# Minibinder design review: DUF6924 domain-containing protein

The target was a DUF6924 domain-containing protein from Micrococcaceae.

Target sequence: MPILPSTENSLLVRTSFADAEAWADALSVVRTENEDGFRAYVEVVDDNAWEDADWEQVRRAALATDEQAAVLFIVDSAALEPDYPVLVVDLGDLSHEPFRCVASELWGVDNNLNIANMDWEEFADMTESDGVFRGFA

Starting binder: MDEELDEEITRFAYEERRPIYEERARRLLRRKGLPDVSEEEFEELLEKELRKFIRFLRRLIENWRRARR

Structure prediction before any mutation:
């Protein structure tokens, strides 16, 4: 199993390598500050050793590092569709199932969970019927 | 540089947010199979977590102030 870096930032792990242009676009959106100056703070892992890994494999590797953020982000094949619904995995409570968050709203998930300003359930309850969080109401 | 903001964030962390970070630290220790660390070791872990929160929150506030200019 490949090794992930230890970081204070949230890991963002690429697991789909089928569409390099979609990946670059998704990553560009993740890195873009919103009008209030907020963005996700990520450590990007663009290593094809992770190609097609399921989220449980990636989570296991993340938990093996010396330092973890509250969440893990995975850009899999589904995340390469517009509007780039990134898979969000809880590293604090392993009983939680992942949800998805559009790349443009990832800042809210990242910032609020990492400073414990909101709970996982608050985001999970705000997902739309397709399991995707698309921003605060 | 902004000493008043730093003092407020630090006070908020230690006075208001500490119980949250205590629970996060305990979860981490349980997951690693280390529930019986000494009080000193637990306080070191808790201090590390509080410092991460302080750094993160300061970064958010500074970015917000810059974006509003």
């Amino acid at each position: 199993m490949p090794i992930l870096p230890s970081t204070e930032n949230s890991l963002l792990v690429r697991t789909s390598f089928a569409d390099a242009e979609a990946w670059a676009d998704a990553l560009s959106v993740v890195r873009t500050e919103n009008e209030d100056g907020f963005r996700a703070y990520v450590e990007v892992v663009d290593d094809n050793a992770w190609e097609d890994a399921d989220w449980e494999q990636v989570r296991r590797a993340a938990l093996a590092t010396d330092e973890q953020a509250a969440v893990l982000f995975i850009v899999d094949s589904a995340a390469l569709e517009p509007d780039y619904p990134v898979l969000v995995v809880d590293l604090g409570d392993l009983s939680h199932e992942p949800f998805r968050c559009v790349a443009s709203e990832l800042w809210g998930v990242d910032n609020n969970l990492n400073i414990a300003n909101m709970d996982w359930e608050e985001f999970a309850d705000m997902t739309e019927s397709d399991g995707v969080f698309r921003g605060f109401a | 540089m902004d000493e008043e903001l730093d003092e407020e964030i630090t006070r908020f962390a230690y006075e208001e947010r500490r119980p949250i970070y205590e629970e996060r630290a305990r979860r981490l220790l349980r997951r690693k199979g280390l529930p019986d660390v000494s009080e000193e070791e637990f306080e070191e872990l808790l201090e590390k977590e509080l410092r991460k929160f302080i750094r993160f929150l300061r970064r958010l506030i500074e970015n917000w102030r810059r974006a509003r200019r």

All structures and binding outcomes here were computed, not measured.

## Round 1: Arg24Phe/Asn63Ala

Binder Arg24, in helix 1, hydrogen-bonded to the backbone of target Asn114, and binder Asn63, in helix 2, to target Tyr41. The double variant was predicted to bind far less tightly than the starting design, which remained the reference. It had no reliable pose. Losing polar contacts probably hurt, but neither substitution was isolated.

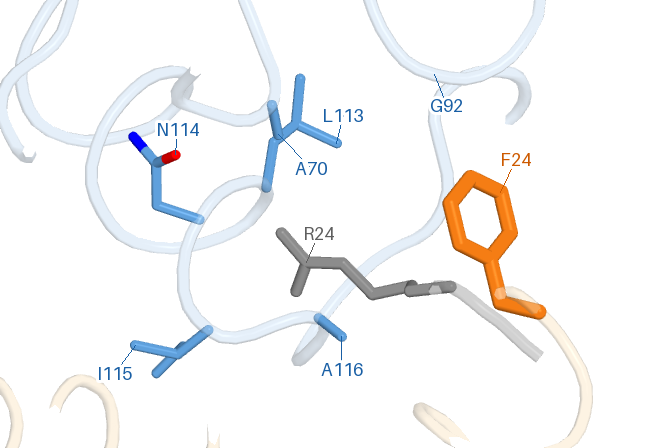
Arg24Phe laid onto the earlier pose near target Leu113 and Asn114, with the old side chain gray, the new one orange and target residues blue. Only one of the repeated predictions is pictured each time, with dashes for its possible hydrogen bonds; a bond that most other predictions lack is treated as absent in the text.

## Round 2: Arg17Trp/Arg68His

Binder Arg17, in helix 1, hydrogen-bonded to the target backbone at Ile115 and Ala116, while binder Arg68, in helix 2, had no lasting partner. The computed verdict was reduced binding, and the pair was dropped. The variant's placement was uncertain, though tryptophan may have been unable to replace arginine's hydrogen bonds.

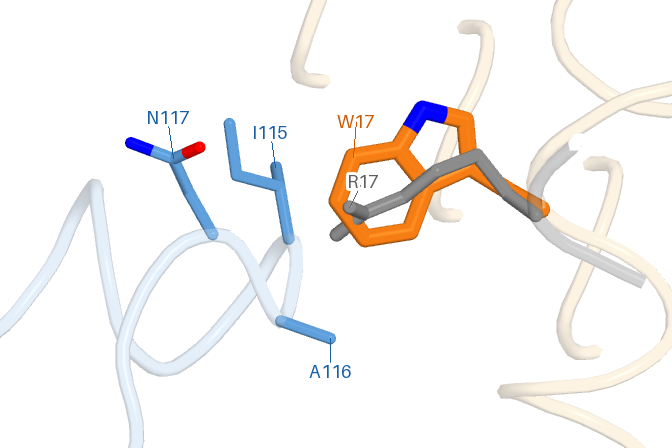
Arg17Trp beside target Ile115, Ala116 and Asn117.

## Round 3: Arg66Ile

Binder Arg66, in helix 2, formed a salt bridge with target Glu33. Predicted binding with Arg66Ile worsened sharply, so arginine stayed. No dependable pose emerged, but losing the charge pair was a likely cause.

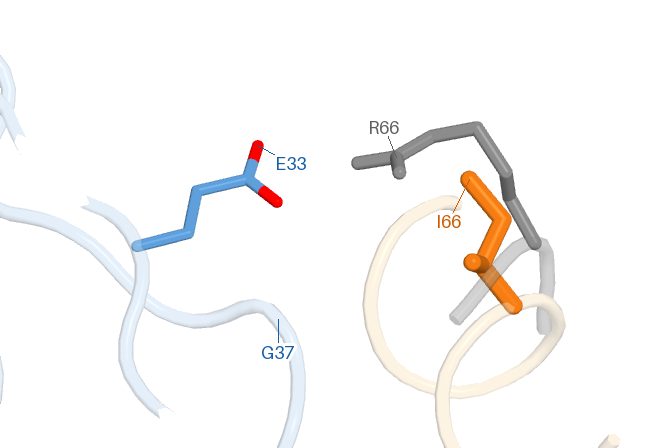
Arg66Ile near target Glu33 and Gly37.

## Round 4: Arg59Lys

Binder Arg59, in helix 2, lay against target Tyr41. The lysine variant was expected to associate less readily and was set aside. It could not be placed reliably. Since the charge was preserved, arginine's reach or flat guanidinium group may have mattered.

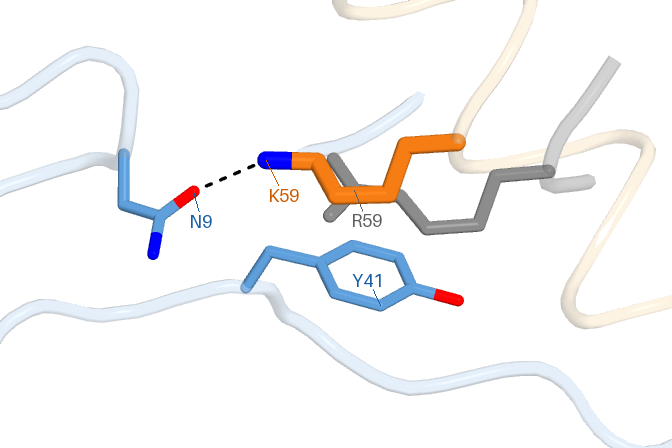
Arg59Lys with target Asn9 and Tyr41.

## Round 5: Phe53Trp/Arg55Tyr

In binder helix 2, Phe53 rested on target Ile115, and Arg55 formed a salt bridge with target Glu8. With both substitutions applied, binding was predicted to weaken greatly, and neither was kept. The pose was unresolved, and added bulk, lost charge or both could have been responsible.

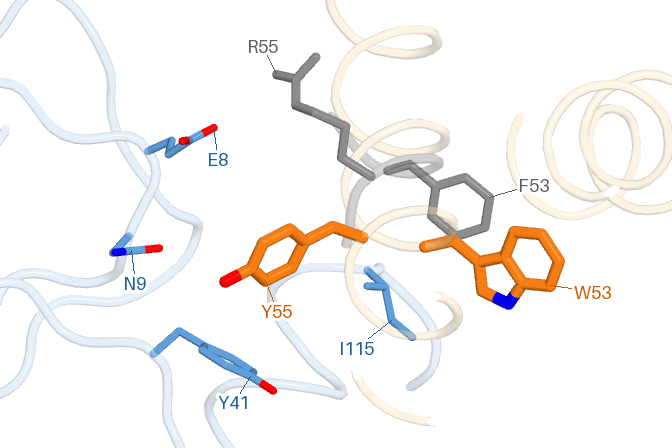
Phe53Trp/Arg55Tyr near target Glu8 and Ile115.

## Round 6: Asn63Asp

Binder Asn63 hydrogen-bonded to target Tyr41. Taken alone, Asn63Asp was predicted to bind far more tightly, and it became the reference. Aspartate kept that bond and added a salt bridge to target Arg39, while binder Arg24 gained a hydrogen bond to the backbone of target Leu113. A complementary charge on a side chain of nearly the same shape likely explained the gain.

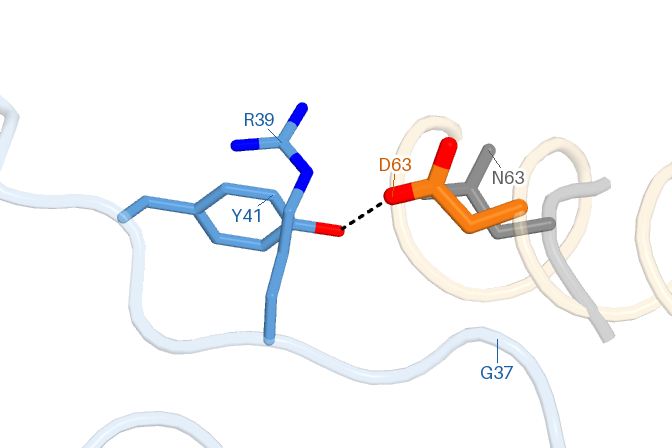
Asn63Asp beside target Arg39 and Tyr41.

## Round 7: Arg17Lys

Binder Arg17 donated hydrogen bonds to the backbone of target Ile115 and Ala116. The modelled verdict on Arg17Lys was essentially unchanged binding, so the reference stood. Lysine made the same bonds, suggesting that either long, cationic donor suited the site. Nearby, binder Tyr21 switched its backbone partner from target Ile115 to Asn114.

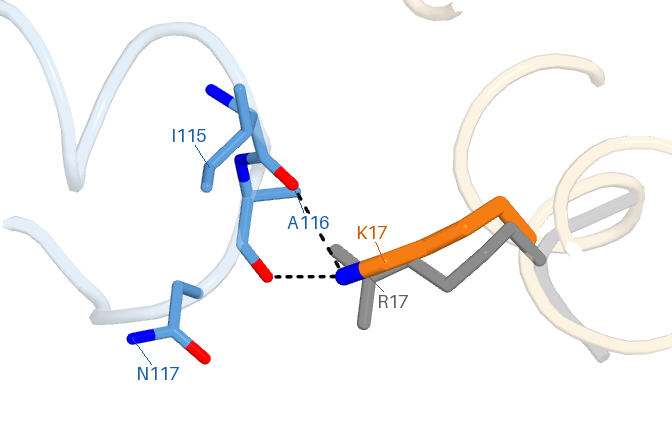
Arg17Lys with target Ile115 and Ala116.

## Round 8: Lys32Val/Phe56Tyr

Binder Lys32, in helix 1, grazed target Asp66. Binder Phe56, in helix 2, sat among target Tyr41, Asn111, Asn114 and Ile115. Predicted binding with the pair worsened, and it was dropped. Tyrosine kept the packing and added hydrogen bonds to target Asp110 and Asn111, while valine made no stable contact. Binder Asp63 came near the like-charged target Glu33, but the contacts did not clearly explain the decline.

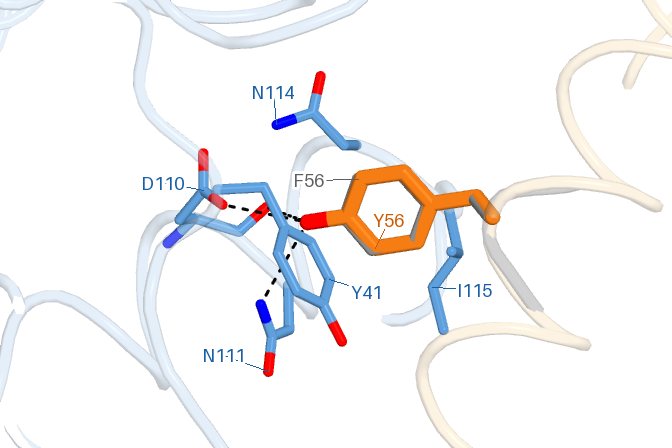
Phe56Tyr among target Tyr41, Asp110, Asn111 and Ile115.

## Round 9: Ile20Val/Phe56Arg

Binder Ile20, in helix 1, only brushed target Ala116, and binder Phe56 lay against target Tyr41, Asn111, Asn114 and Ile115. With both substitutions applied, binding was expected to strengthen, and the variant became the reference. Valine remained peripheral. Arginine packed against target Asn114 and Ile115 and hydrogen-bonded to the target backbone at Glu8 and Asn114. It plausibly suited this partly polar site, although its effect was not isolated.

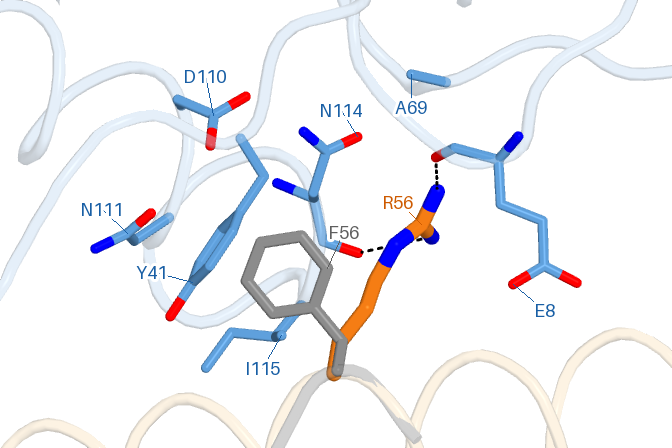
Phe56Arg among target Glu8, Asp110, Asn114 and Ile115.

## Round 10: Arg56Leu/Ala67Gly

Binder Arg56 made the contacts just described, and binder Ala67, late in helix 2, rested on target Asp36. The computed verdict was greatly reduced binding, so both residues stayed. Leucine packed only against target Asn114, glycine skimmed the target's Glu35–Gly37 loop, and binder Leu60 lost contact with target Tyr41 and Ile115. Lost hydrogen bonds and glycine's tendency to loosen helices could both have contributed.

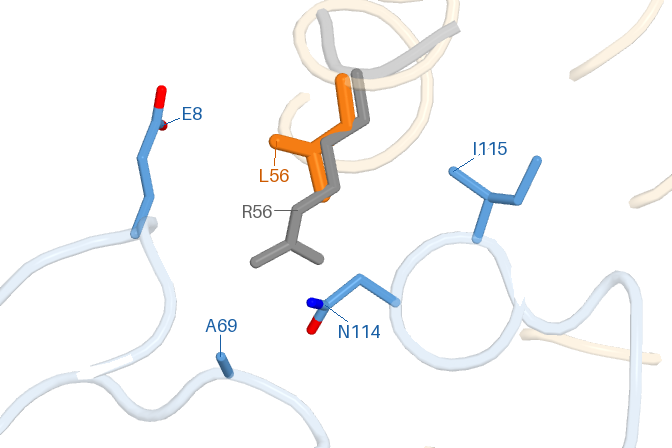
Arg56Leu near target Glu8, Asn114 and Ile115.

## Round 11: Arg31Asn

Binder Arg31, in helix 1, touched target Leu63 and Leu94 and hydrogen-bonded to target Gln68 and the Leu91 backbone. Taken alone, Arg31Asn was predicted to bind more tightly and was carried forward. Asparagine bonded to the target backbone at Leu91 and Gly92 and still touched Leu94. Binder Lys32 gained bonds to the backbone of target Leu63 and Thr65, and binder Lys52 to that of target Gln68. The shorter side chain may have let its neighbors settle closer.

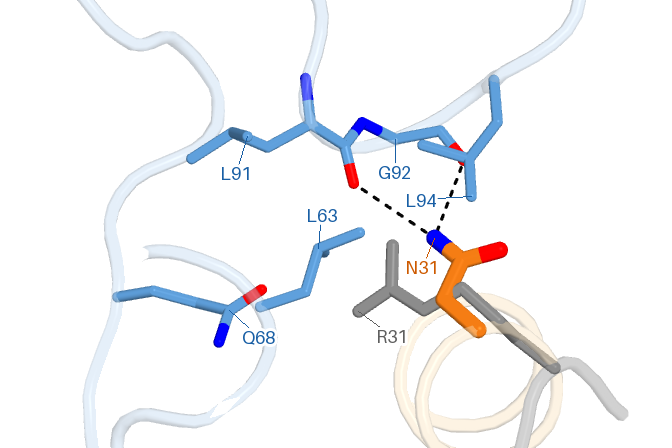
Arg31Asn beside target Leu91, Gly92 and Leu94.

## Round 12: Phe53Asn

Binder Phe53 leaned on target Ile115. The predicted verdict on Phe53Asn was reduced binding, and phenylalanine stayed. Asparagine scarcely reached that isoleucine, although binder Leu57 now contacted it. A small polar group probably covered the hydrophobic surface less well.

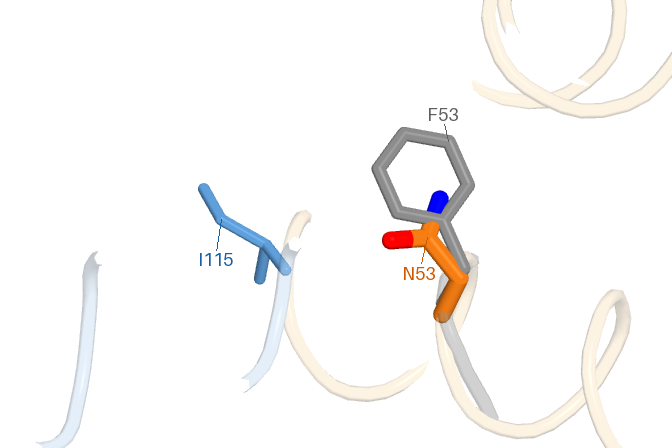
Phe53Asn with target Ile115.

## Round 13: Leu60Ile/Arg68His

In binder helix 2, Leu60 nestled against target Phe38, Asn111 and Ile115, while binder Arg68 had no regular partner. Modelled binding with the pair improved, making it the reference. Isoleucine kept those contacts and added target Tyr41, while histidine packed against and hydrogen-bonded to target Asp36. Either could have supplied the gain, which came despite binder Arg56 losing its bonds to the target backbone.

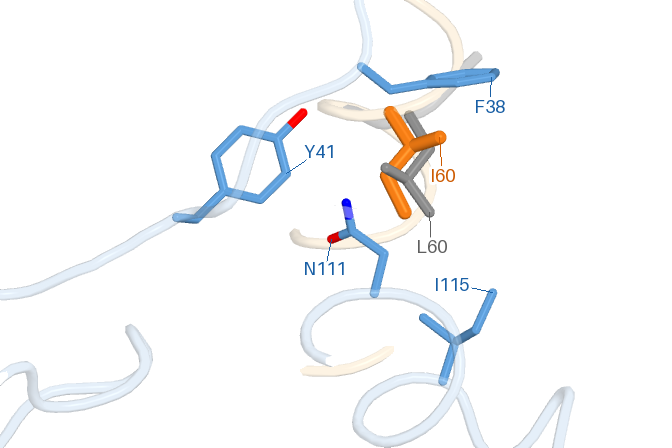
Leu60Ile among target Phe38, Tyr41, Asn111 and Ile115.

## Round 14: Arg24Ser

Binder Arg24 hydrogen-bonded to the backbone of target Leu113 and Asn114 and lay against Ala116. The serine variant was expected to associate far less readily and was discarded. Serine made no consistent contact, and binder Tyr21 and Lys32 also lost hydrogen bonds. It was probably too short to reach the target backbone.

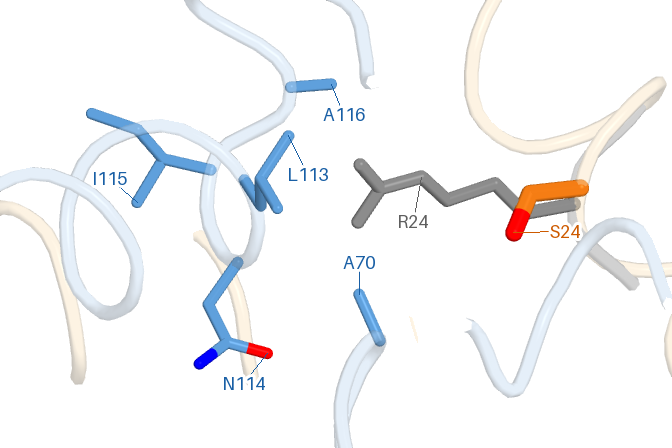
Arg24Ser near target Leu113, Asn114 and Ala116.

## Round 15: Leu28Phe

Binder Leu28, in helix 1, packed against target Gln68. With Leu28Phe applied, binding was predicted to weaken, so leucine stayed. The ring hardly met that glutamine, and binder Tyr21, Asn31 and Lys32 lost contacts, although binder Lys48 gained a salt bridge to target Glu67. The extra bulk may have unsettled the helix's fit.

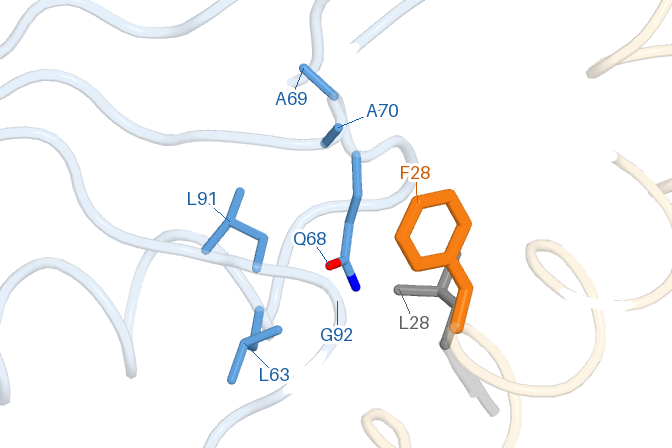
Leu28Phe near target Leu63, Gln68 and Leu91.

## Round 16: Arg56Phe/Arg59Lys

Binder Arg56 now formed a salt bridge with target Asp110, hydrogen-bonded to Asn111 and touched Tyr41, Asn114 and Ile115. Binder Arg59 engaged target Asn9 and Tyr41, close to the like-charged target Arg39. The double variant was predicted to bind less tightly, and the reference stood. Phenylalanine offered packing without the polar bonds, while lysine kept both partners and avoided the like charge. The lost bonds were a plausible cause, but Arg59Lys had also been unfavorable alone.

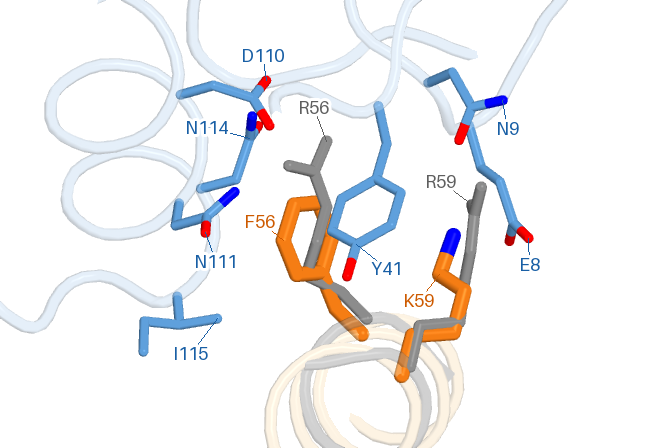
Arg56Phe/Arg59Lys among target Asn9, Tyr41, Asp110 and Asn111.

## The final design

The best design was Ile20Val/Arg31Asn/Phe56Arg/Leu60Ile/Asn63Asp/Arg68His, reached in round 13. It was predicted to bind far better than the start, with a confidently modelled interface.

Final binder: MDEELDEEITRFAYEERRPVYEERARRLLRNKGLPDVSEEEFEELLEKELRKFIRRLRRIIEDWRRAHR

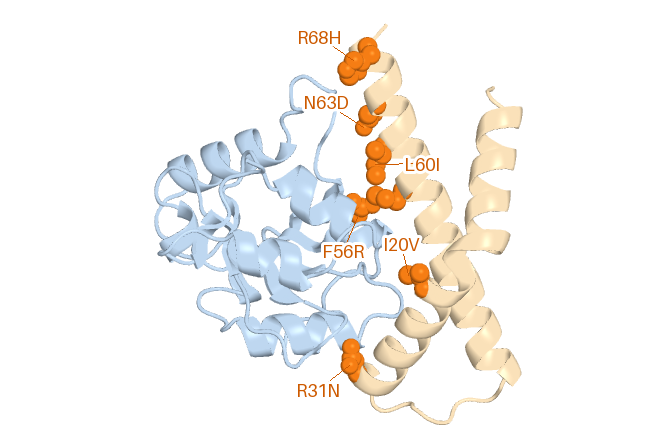
The final complex, with the target pale blue, the binder pale orange and side chains that differ from the start as orange spheres.

## What this target wants from a binder

On binder helix 1, the predictions favored hydrogen-bond donors facing the target backbone from Leu113 to Ala116: arginine or lysine at binder position 17 and arginine at 24, alongside the unvaried Tyr21. Further along, they preferred leucine to phenylalanine at 28, and a compact asparagine at 31 against the target's Leu91–Leu94 loop.

On helix 2, they favored hydrophobic cover for target Ile115 from binder Phe53 and Ile60, with complementary charges nearby. The clearest charge pairs were binder Asp63 with target Arg39 and binder Arg66 with target Glu33. Arginine was also preferred at 59, against target Tyr41. Binder Arg55, Arg56 and His68 met target Glu8, Asp110 and Asp36 respectively, but their support, like that for binder Ile60, came only from paired substitutions.

The predictions argued against small polar residues at binder positions 24 and 53, a bulky ring at 28, lysine at 59 and a hydrophobic replacement at 66. Every variant that replaced an interface arginine with an aromatic or aliphatic residue was predicted to bind less well.